# Fitting a nanobody to a site of mixed grease and charge

A surface that mixes hydrophobic and charged side chains poses an awkward problem: covering the greasy groups is favorable, but pulling water away from their charged neighbors has a cost. Our target, an SHSP domain-containing protein from Candidatus Marsarchaeota, offers such a site, with valines and leucines among arginines, a lysine and a histidine.

Target sequence: MLSAFMREAGEYSRAFYEVVLPPIDIYELGGQLVVEMDLAGFAKDNISIKATAHTLSVTAKREEKTDEVDGVYLRQRPSRIHRVIRLPVDVDETVEPTAKYENGVLTVKLTMKGAKRVRIE

Starting nanobody: QVQLVETGGGLVQPGGSLRLSCTASGFTDNVGNMYWVRQAPGKGLEWLSEIEEVEGITSYADSVKGRFTISRDNAKNTLYLQMNSLQPDDTAVYFCAKNYIDPDSGAPSTVYWGQGTQVTVSS

Predicted complex (target, then binder):
């Protein structure tokens, strides 16, 4: 009963989105572990990434438009996001990860331990 | 089979203190983010505090900063919220939540919620 109320009432509140966002995909491609995250509305300079062999930490912040608006009817989009993601496989810390932020999507690529990329010439 | 259970709610006078507990079970490790969130009567959810489980980094909403302290006991898989200087507008159902990706479970959700515990601040 309480859980059903919580799900129904909370799905549209800002706090719900601050807990559940961002949506994340994790997959393998060519010896790399790829993590994609929907982070629309954050400036690239305000996104911070930290990786270990086992985890990926992402922090994003943006300013609220509180001082320049006449009133607010609904505010659901988080102004901050912090997520720690357990990686499904260990990554090679000797290879620096890469990250790209485009179209509101953050893409992080990490090299999996023991993976080798074979060049065909 | 993952579960979060809150305890420690109750009736307290203004200016009083309570400590809430959230015991987590069924998780394979302590990687993720844990949260305290509340819902006052007739209101939406309000995010209060968050702790990152690996490095212990904490954050707080302005409305509770300095009065509430989030902490975690990894040995007991228990999240705490120490609430001091409670006022009538702190009256709410308090929930814990955990956002956790378990790549081995195949679970359809990464977010788990407790059932909530009532806190009432009244003379």
């Amino acid at each position: 009963m309480l859980s059903a109320f919580m799900r129904e009432a909370g799905e549209y509140s800002r706090a719900f989105y601050e807990v559940v966002l961002p949506p994340i995909d994790i997959y393998e491609l060519g010896g790399q572990l790829v993590v994609e995250m929907d982070l629309a509305g954050f400036a690239k300079d305000n996104i911070s990434i930290k990786a270990t062999a086992h985890t990926l930490s992402v922090t994003a912040k943006r300013e609220e438009k509180t001082d320049e608006v006449d009133g607010v009817y609904l505010r659901q989009r988080p102004s901050r996001i912090h997520r720690v993601i357990r990686l499904p496989v260990d990554v090679d810390e000797t290879v620096e990860p890469t990250a790209k932020y485009e179209n509101g999507v953050l893409t992080v690529k990490l090299t999996m331990k023991g993976a080798k990329r074979v060049r065909i010439e | 089979q993952v579960q979060l259970v809150e305890t420690g709610g109750g009736l307290v006078q203004p200016g009083g203190s309570l400590r809430l507990s959230c015991t987590a079970s069924g998780f394979t490790d302590n990687v993720g983010n844990m949260y305290w969130v509340r819902q006052a009567p007739g209101k939406g959810l309000e995010w209060l505090s968050e702790i990152e489980e690996v490095e212990g980094i904490t954050s707080y909403a302005d409305s509770v900063k300095g009065r509430f302290t989030i902490s975690r006991d990894n040995a007991k898989n228990t999240l705490y919220l120490q609430m001091n200087s409670l006022q009538p507008d702190d009256t709410a159902v308090y929930f814990c939540a955990k956002n956790y990706i378990d790549p081995d479970s195949g679970a359809p959700s990464t977010v788990y919620w407790g059932q909530g515990t009532q806190v009432t601040v009244s003379s």

All structures and binding effects here are inferred by computation, not measured. Each step is compared with the parent sequence, the best design up to that point. The starting nanobody has no reliably predicted position on the target.

## Step 1: G32D, E50R, I101V, P103G

With G32D, E50R, I101V and P103G together, computed binding goes down. The substitutions span all three binding loops, or CDRs. Neither design can be placed with confidence, so contacts cannot explain the result.

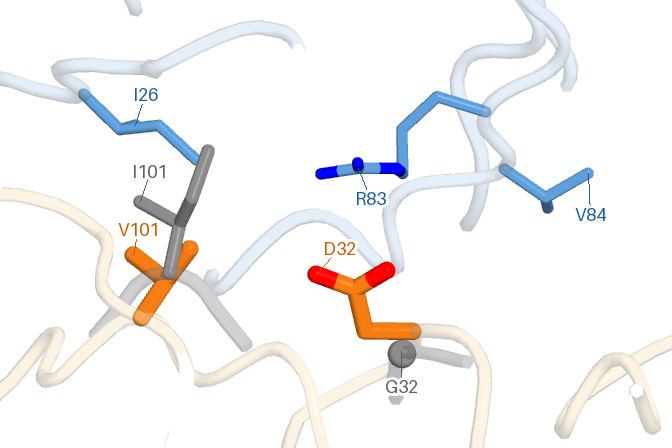
I101V and G32D near target Ile26, Arg83 and Val84, with the old binder laid onto the new pose, old side chains gray, new ones orange and target residues blue. Here and below, any dashes link polar atoms that lie close in one sampled model; the discussion ignores those that don't recur across predictions.

## Step 2: E52D

E52D sends computed binding sharply up. The nanobody now has a defined pose, in which Asp52 of CDR2 hydrogen-bonds to target His82 and packs against His82 and Val84. Aspartate keeps glutamate's charge on a chain one carbon shorter, which probably fits better against this strand. The variant becomes the parent sequence.

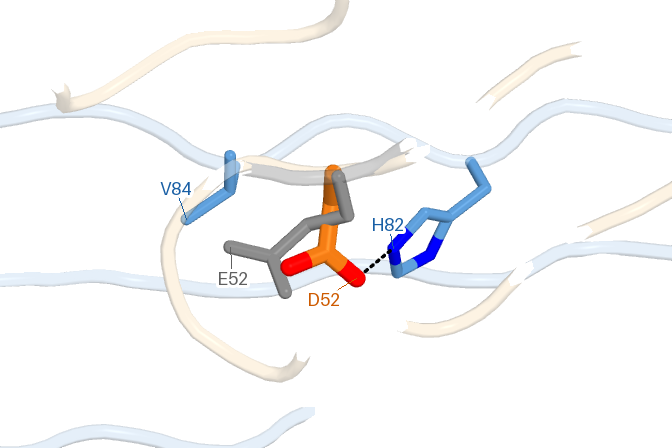
E52D beside target His82 and Val84.

## Step 3: N33L

Computed binding goes far down with N33L. In CDR1, Asn33 hydrogen-bonds to the backbone of target His82 and Val84. Leucine lies against the same stretch, but its side chain cannot form those bonds, a likely reason for the drop. Binder Asp52 also loses its hydrogen bond.

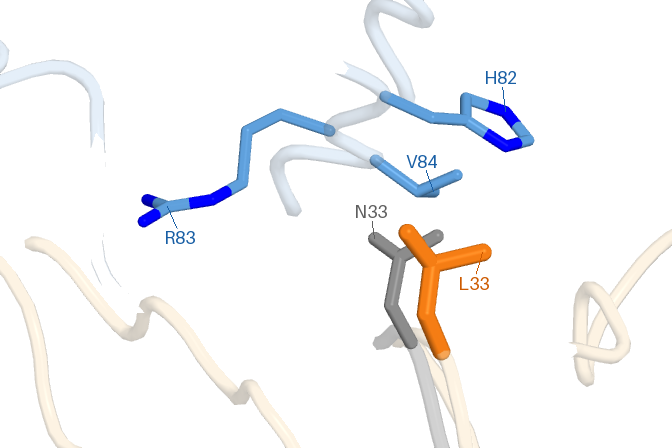
N33L with target His82, Arg83 and Val84.

## Step 4: Y35V

Y35V leaves computed binding about level. The binder's Tyr35 rests against target Val19, which the smaller valine hardly reaches. Adjustments elsewhere may compensate, including a hydrogen bond from the backbone of binder Leu45 to target Ser13. The parent sequence keeps tyrosine.

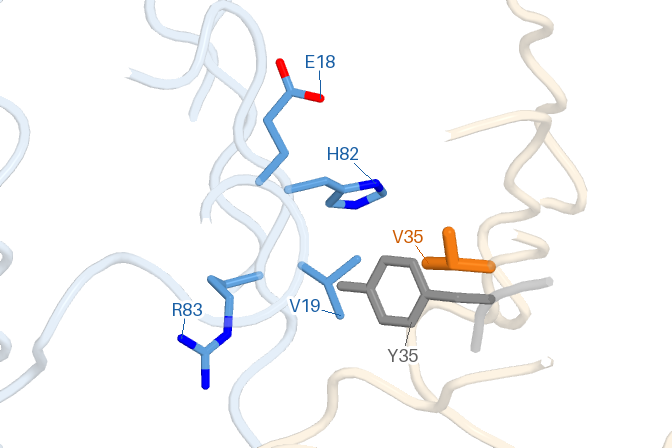
Y35V among target Glu18, Val19, His82 and Arg83.

## Step 5: I57H

After I57H, computed binding is essentially unchanged. Ile57 in CDR2 only grazes target His82, and histidine merely brushes His82 and Lys50, suggesting a peripheral position. Some contacts elsewhere disappear without evident cost. Isoleucine stays.

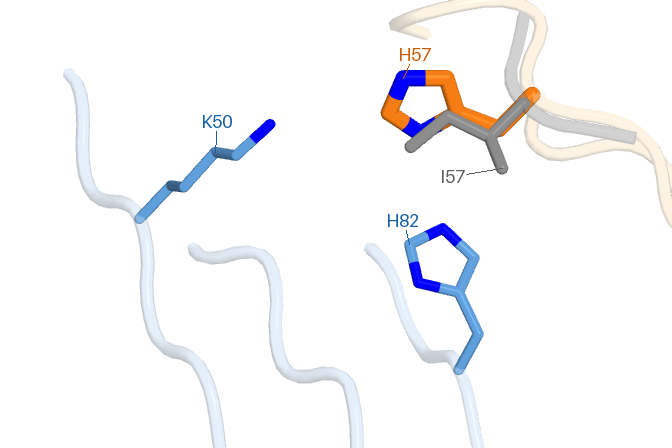
I57H near target Lys50 and His82.

## Step 6: S59G

S59G takes computed binding steeply down. Ser59 in CDR2 makes only glancing contact with target Arg80, too little to explain why the variant has no dependable pose. Glycine's flexibility may unsettle this part of the nanobody.

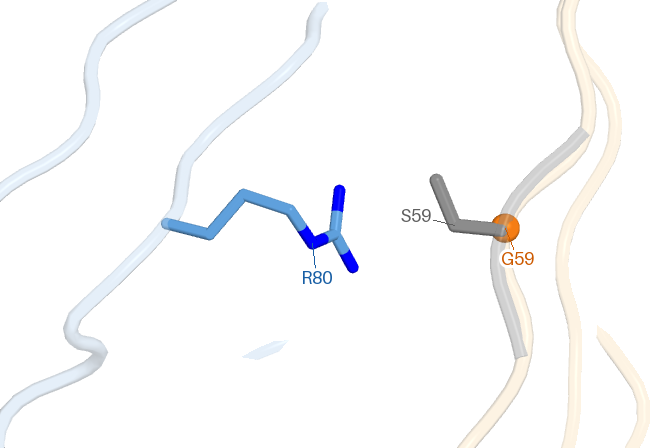
S59G near target Arg80, with the variant laid onto the earlier pose.

## Step 7: V54F

With V54F, computed binding goes down a long way. The binder's Val54 sits against target Val84, a pairing of compact hydrophobic groups. With phenylalanine no convincing pose emerges, perhaps because the ring needs more room than this spot allows.

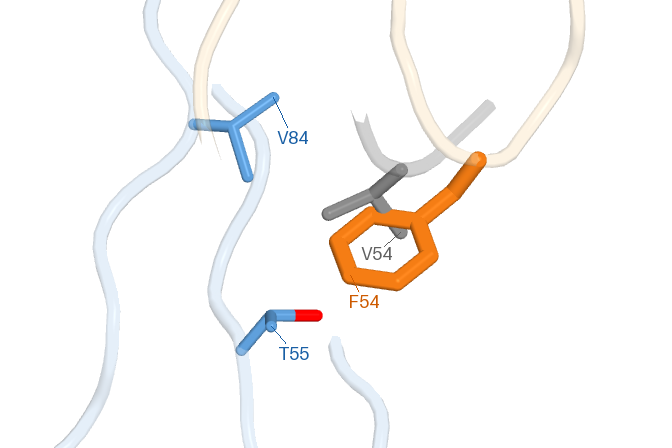
V54F beside target Thr55 and Val84.

## Step 8: G32F, Y35F, P103Y, V111A

Combining G32F, Y35F, P103Y and V111A moves computed binding up. Where binder Gly32 scarcely met target Val84, Phe32 covers Val84, Ile85 and Arg86. The pose shifts, and the backbones of binder Phe32 and Asn30 hydrogen-bond to those of target Val84 and Arg86, much as neighboring strands pair.

Binder Phe35 keeps target Val19 and adds Arg83, while binder Tyr103 keeps target Pro88 and adds Ile26. Binder Ala111 gives up valine's packing against target Val20. Broader aromatic coverage plausibly helps, though no single substitution can take the credit. All four enter the parent sequence.

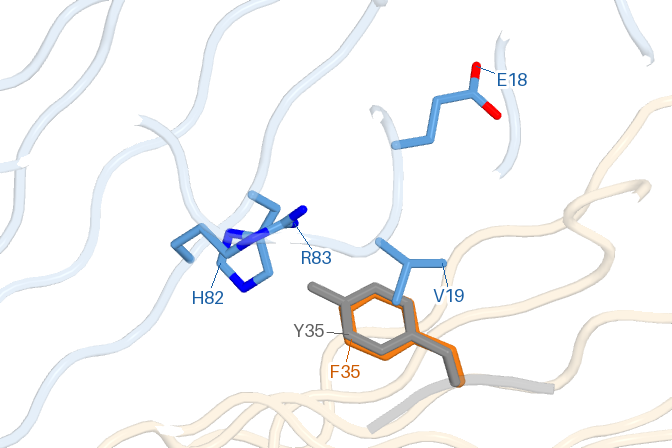
Y35F with target Glu18, Val19, His82 and Arg83.

## Step 9: N99D

N99D drives computed binding far down. Asn99 in CDR3 hydrogen-bonds to target Arg83 and the backbone of Val19. Aspartate gains a salt bridge to Arg83, but the Val19 bond goes, the pose moves and CDR1 loses its backbone pairing. The new charge pair apparently cannot repay those losses.

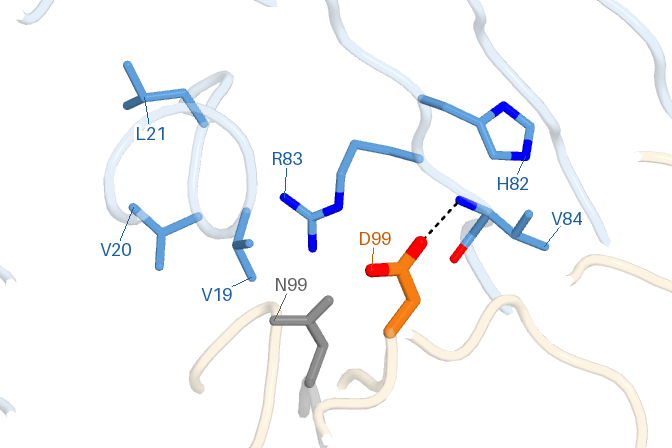
N99D among target Val19, Val20, Leu21, His82, Arg83 and Val84.

## Step 10: A111V

Computed binding goes up with A111V. Alanine in CDR3 only just reaches target Val19, whereas the restored valine packs against both Val19 and Val20, probably burying more hydrophobic surface. A favorable group of substitutions, like that in step 8, can evidently hide an unhelpful member. Val111 is carried forward.

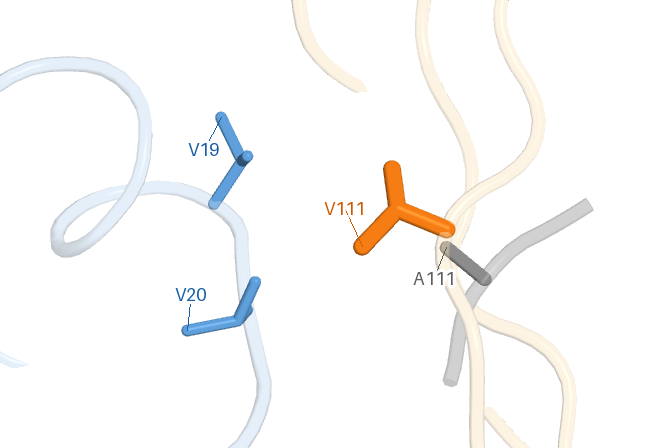
A111V beside target Val19 and Val20.

## Step 11: F32G, I57E, N99D, A107S

Together, F32G, I57E, N99D and A107S push computed binding sharply down. Binder Glu57 and Asp99 form salt bridges to target Arg80 and Arg83, respectively, and position 107 makes no lasting contact either way. Glycine, however, removes Phe32's broad packing, and the shifted pose lacks the CDR1 backbone pairing. Those losses may dominate, but the effects cannot be separated.

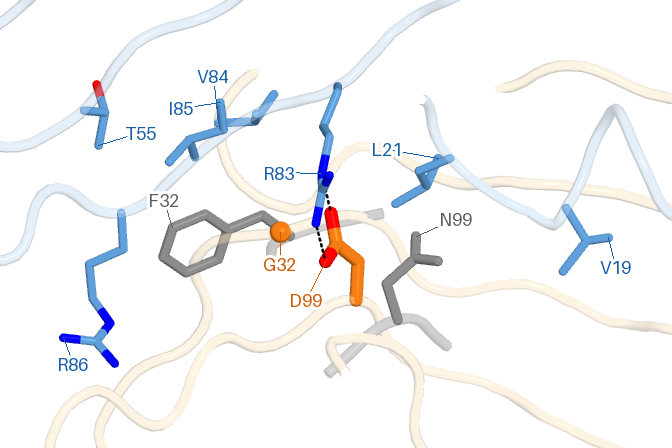
N99D and F32G with target Val19, Leu21, Thr55 and Arg83 through Arg86.

## Step 12: F35Y

F35Y brings computed binding steeply down. The binder's ring still meets target Val19, but trades packing against Arg83 for a hydrogen bond to the His82 backbone. Nearby, binder Asn30 loses its backbone bond and Val31 its hydrophobic contacts. In this parent sequence, accommodating one extra hydroxyl seems to disturb CDR1.

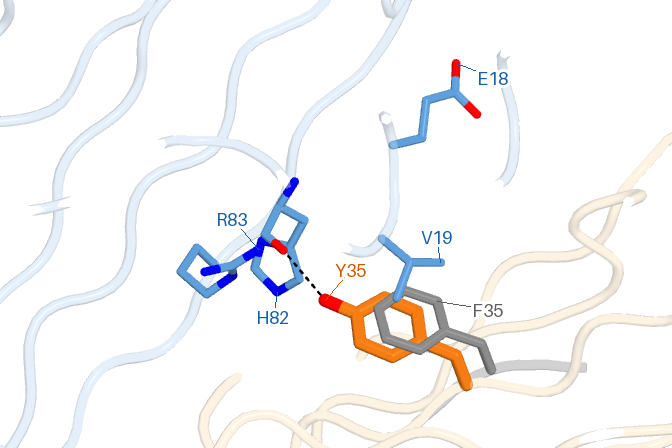
F35Y near target Glu18, Val19, His82 and Arg83.

## Step 13: F35E

Computed binding goes down with F35E. Glutamate retains contact with target Val19 and forms a salt bridge to Arg83, while binder Trp47 and Ser59 lose packing against target Glu18 and Arg80. A ring lying against Arg83 appears to serve better here than an opposite charge.

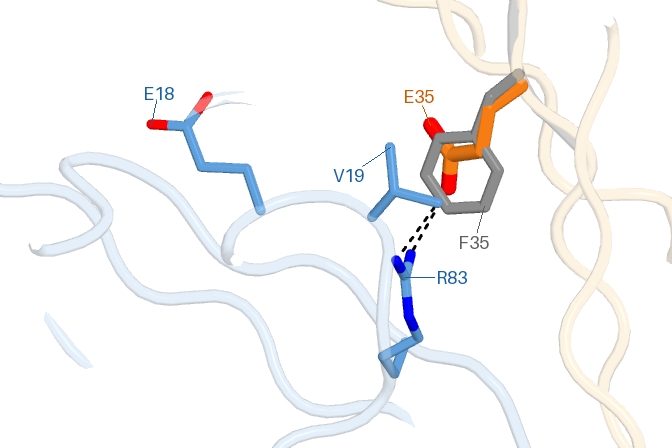
F35E with target Glu18, Val19 and Arg83.

## Step 14: F32L, N33V, E50M, V54F

Under F32L, N33V, E50M and V54F, computed binding goes far down. No trustworthy pose remains. The binder gives up Phe32's ring, Asn33's hydrogen-bonding amide and Glu50's salt bridges to target Arg80 and Arg83. V54F was damaging alone in step 7, but any of the four could contribute.

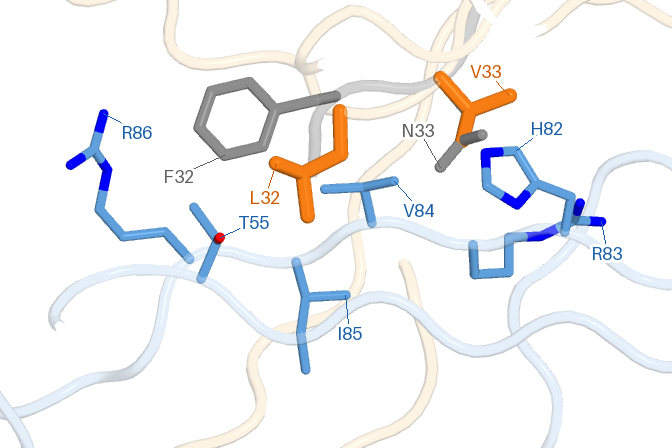
F32L and N33V near target Thr55 and His82 through Arg86, with the variant laid onto the earlier pose.

## Step 15: E55Q

E55Q sends computed binding down by a wide margin. Glu55 in CDR2 forms a salt bridge with target Lys50. Glutamine, similar in size but neutral, still touches Lys50 and hydrogen-bonds to target Ser57. Little else changes, so the missing charge is the likely cause.

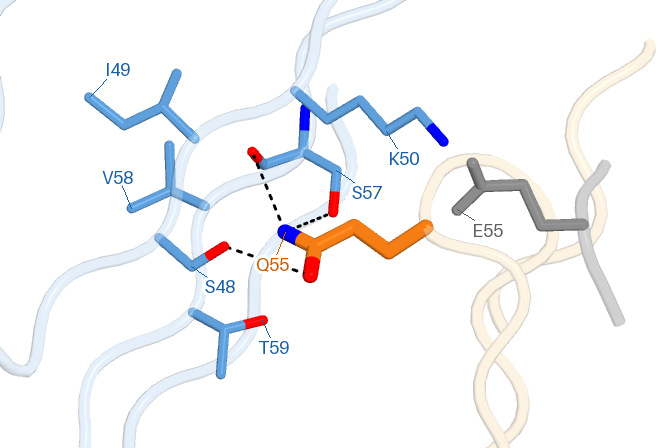
E55Q near target Lys50, Ser57 and their neighbors, with the old binder laid onto the new pose.

## Step 16: F32G, F35Y, E55D, S109P

The set F32G, F35Y, E55D and S109P moves computed binding down. On the binder, Gly32 surrenders the ring's packing, Tyr35 no longer lies against target Arg83, and the shorter Asp55 loses the salt bridge to target Lys50. Position 109 only skims the target before and after. The pose shifts, and the cost cannot be pinned on one substitution.

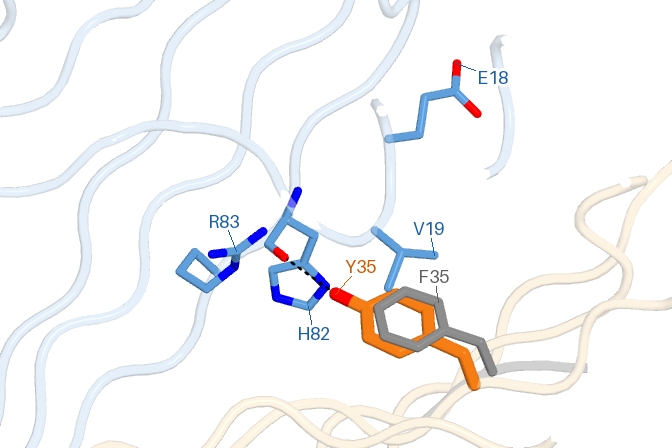
F35Y among target Glu18, Val19, His82 and Arg83.

## Step 17: E50Y

With E50Y, computed binding goes down. The binder's Glu50 pairs with both target Arg80 and Arg83, whereas tyrosine packs against His82. The pose moves and CDR1 contacts rearrange, suggesting that the acid helps hold the nanobody in register.

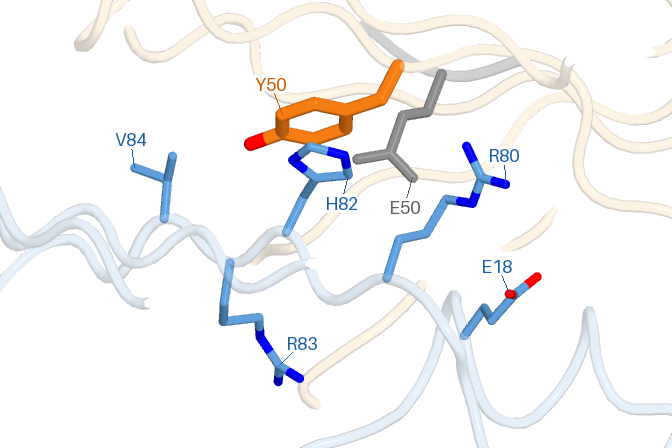
E50Y with target Glu18, Arg80, His82, Arg83 and Val84.

## What this target wants from a binder

The best design is the parent sequence from step 10. It differs from the start by G32F, Y35F, E52D and P103Y, with far higher computed binding and a confidently predicted interface.

Final sequence: QVQLVETGGGLVQPGGSLRLSCTASGFTDNVFNMFWVRQAPGKGLEWLSEIDEVEGITSYADSVKGRFTISRDNAKNTLYLQMNSLQPDDTAVYFCAKNYIDYDSGAPSTVYWGQGTQVTVSS

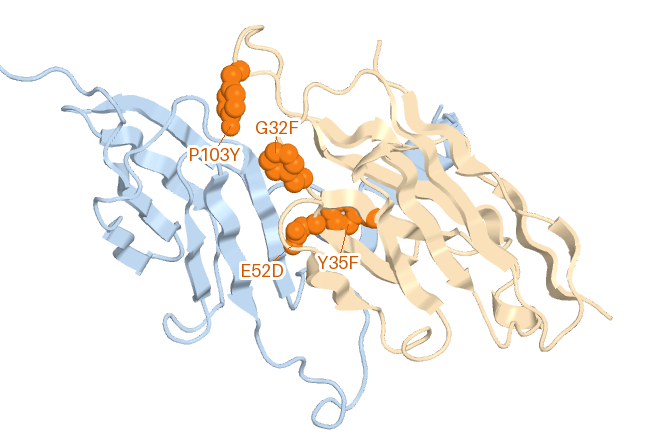
The whole final complex, with the target pale blue, the binder pale orange and side chains that differ from the start as orange spheres.

The predictions favor a CDR1 that follows the target strand from His82 to Arg86, with backbone pairing at binder positions 30 and 32 and a hydrogen-bonding asparagine at 33. Around it they favor hydrophobic coverage: phenylalanine at 35 against target Val19 and Arg83, and valine at 111 against Val19 and Val20. Aromatic rings at binder positions 32 and 103 extend that coverage, although neither was tested alone.

In CDR2, the predictions favor well-placed acids: Glu50 for target Arg80 and Arg83, the short Asp52 for target His82, and Glu55 for target Lys50. They argue against a bulky ring at binder position 54, glycine at 59, aspartate at 99 and adding a hydroxyl to Phe35. On this mixed surface, a new salt bridge or hydrogen bond is not expected to pay when it displaces existing packing and backbone pairing.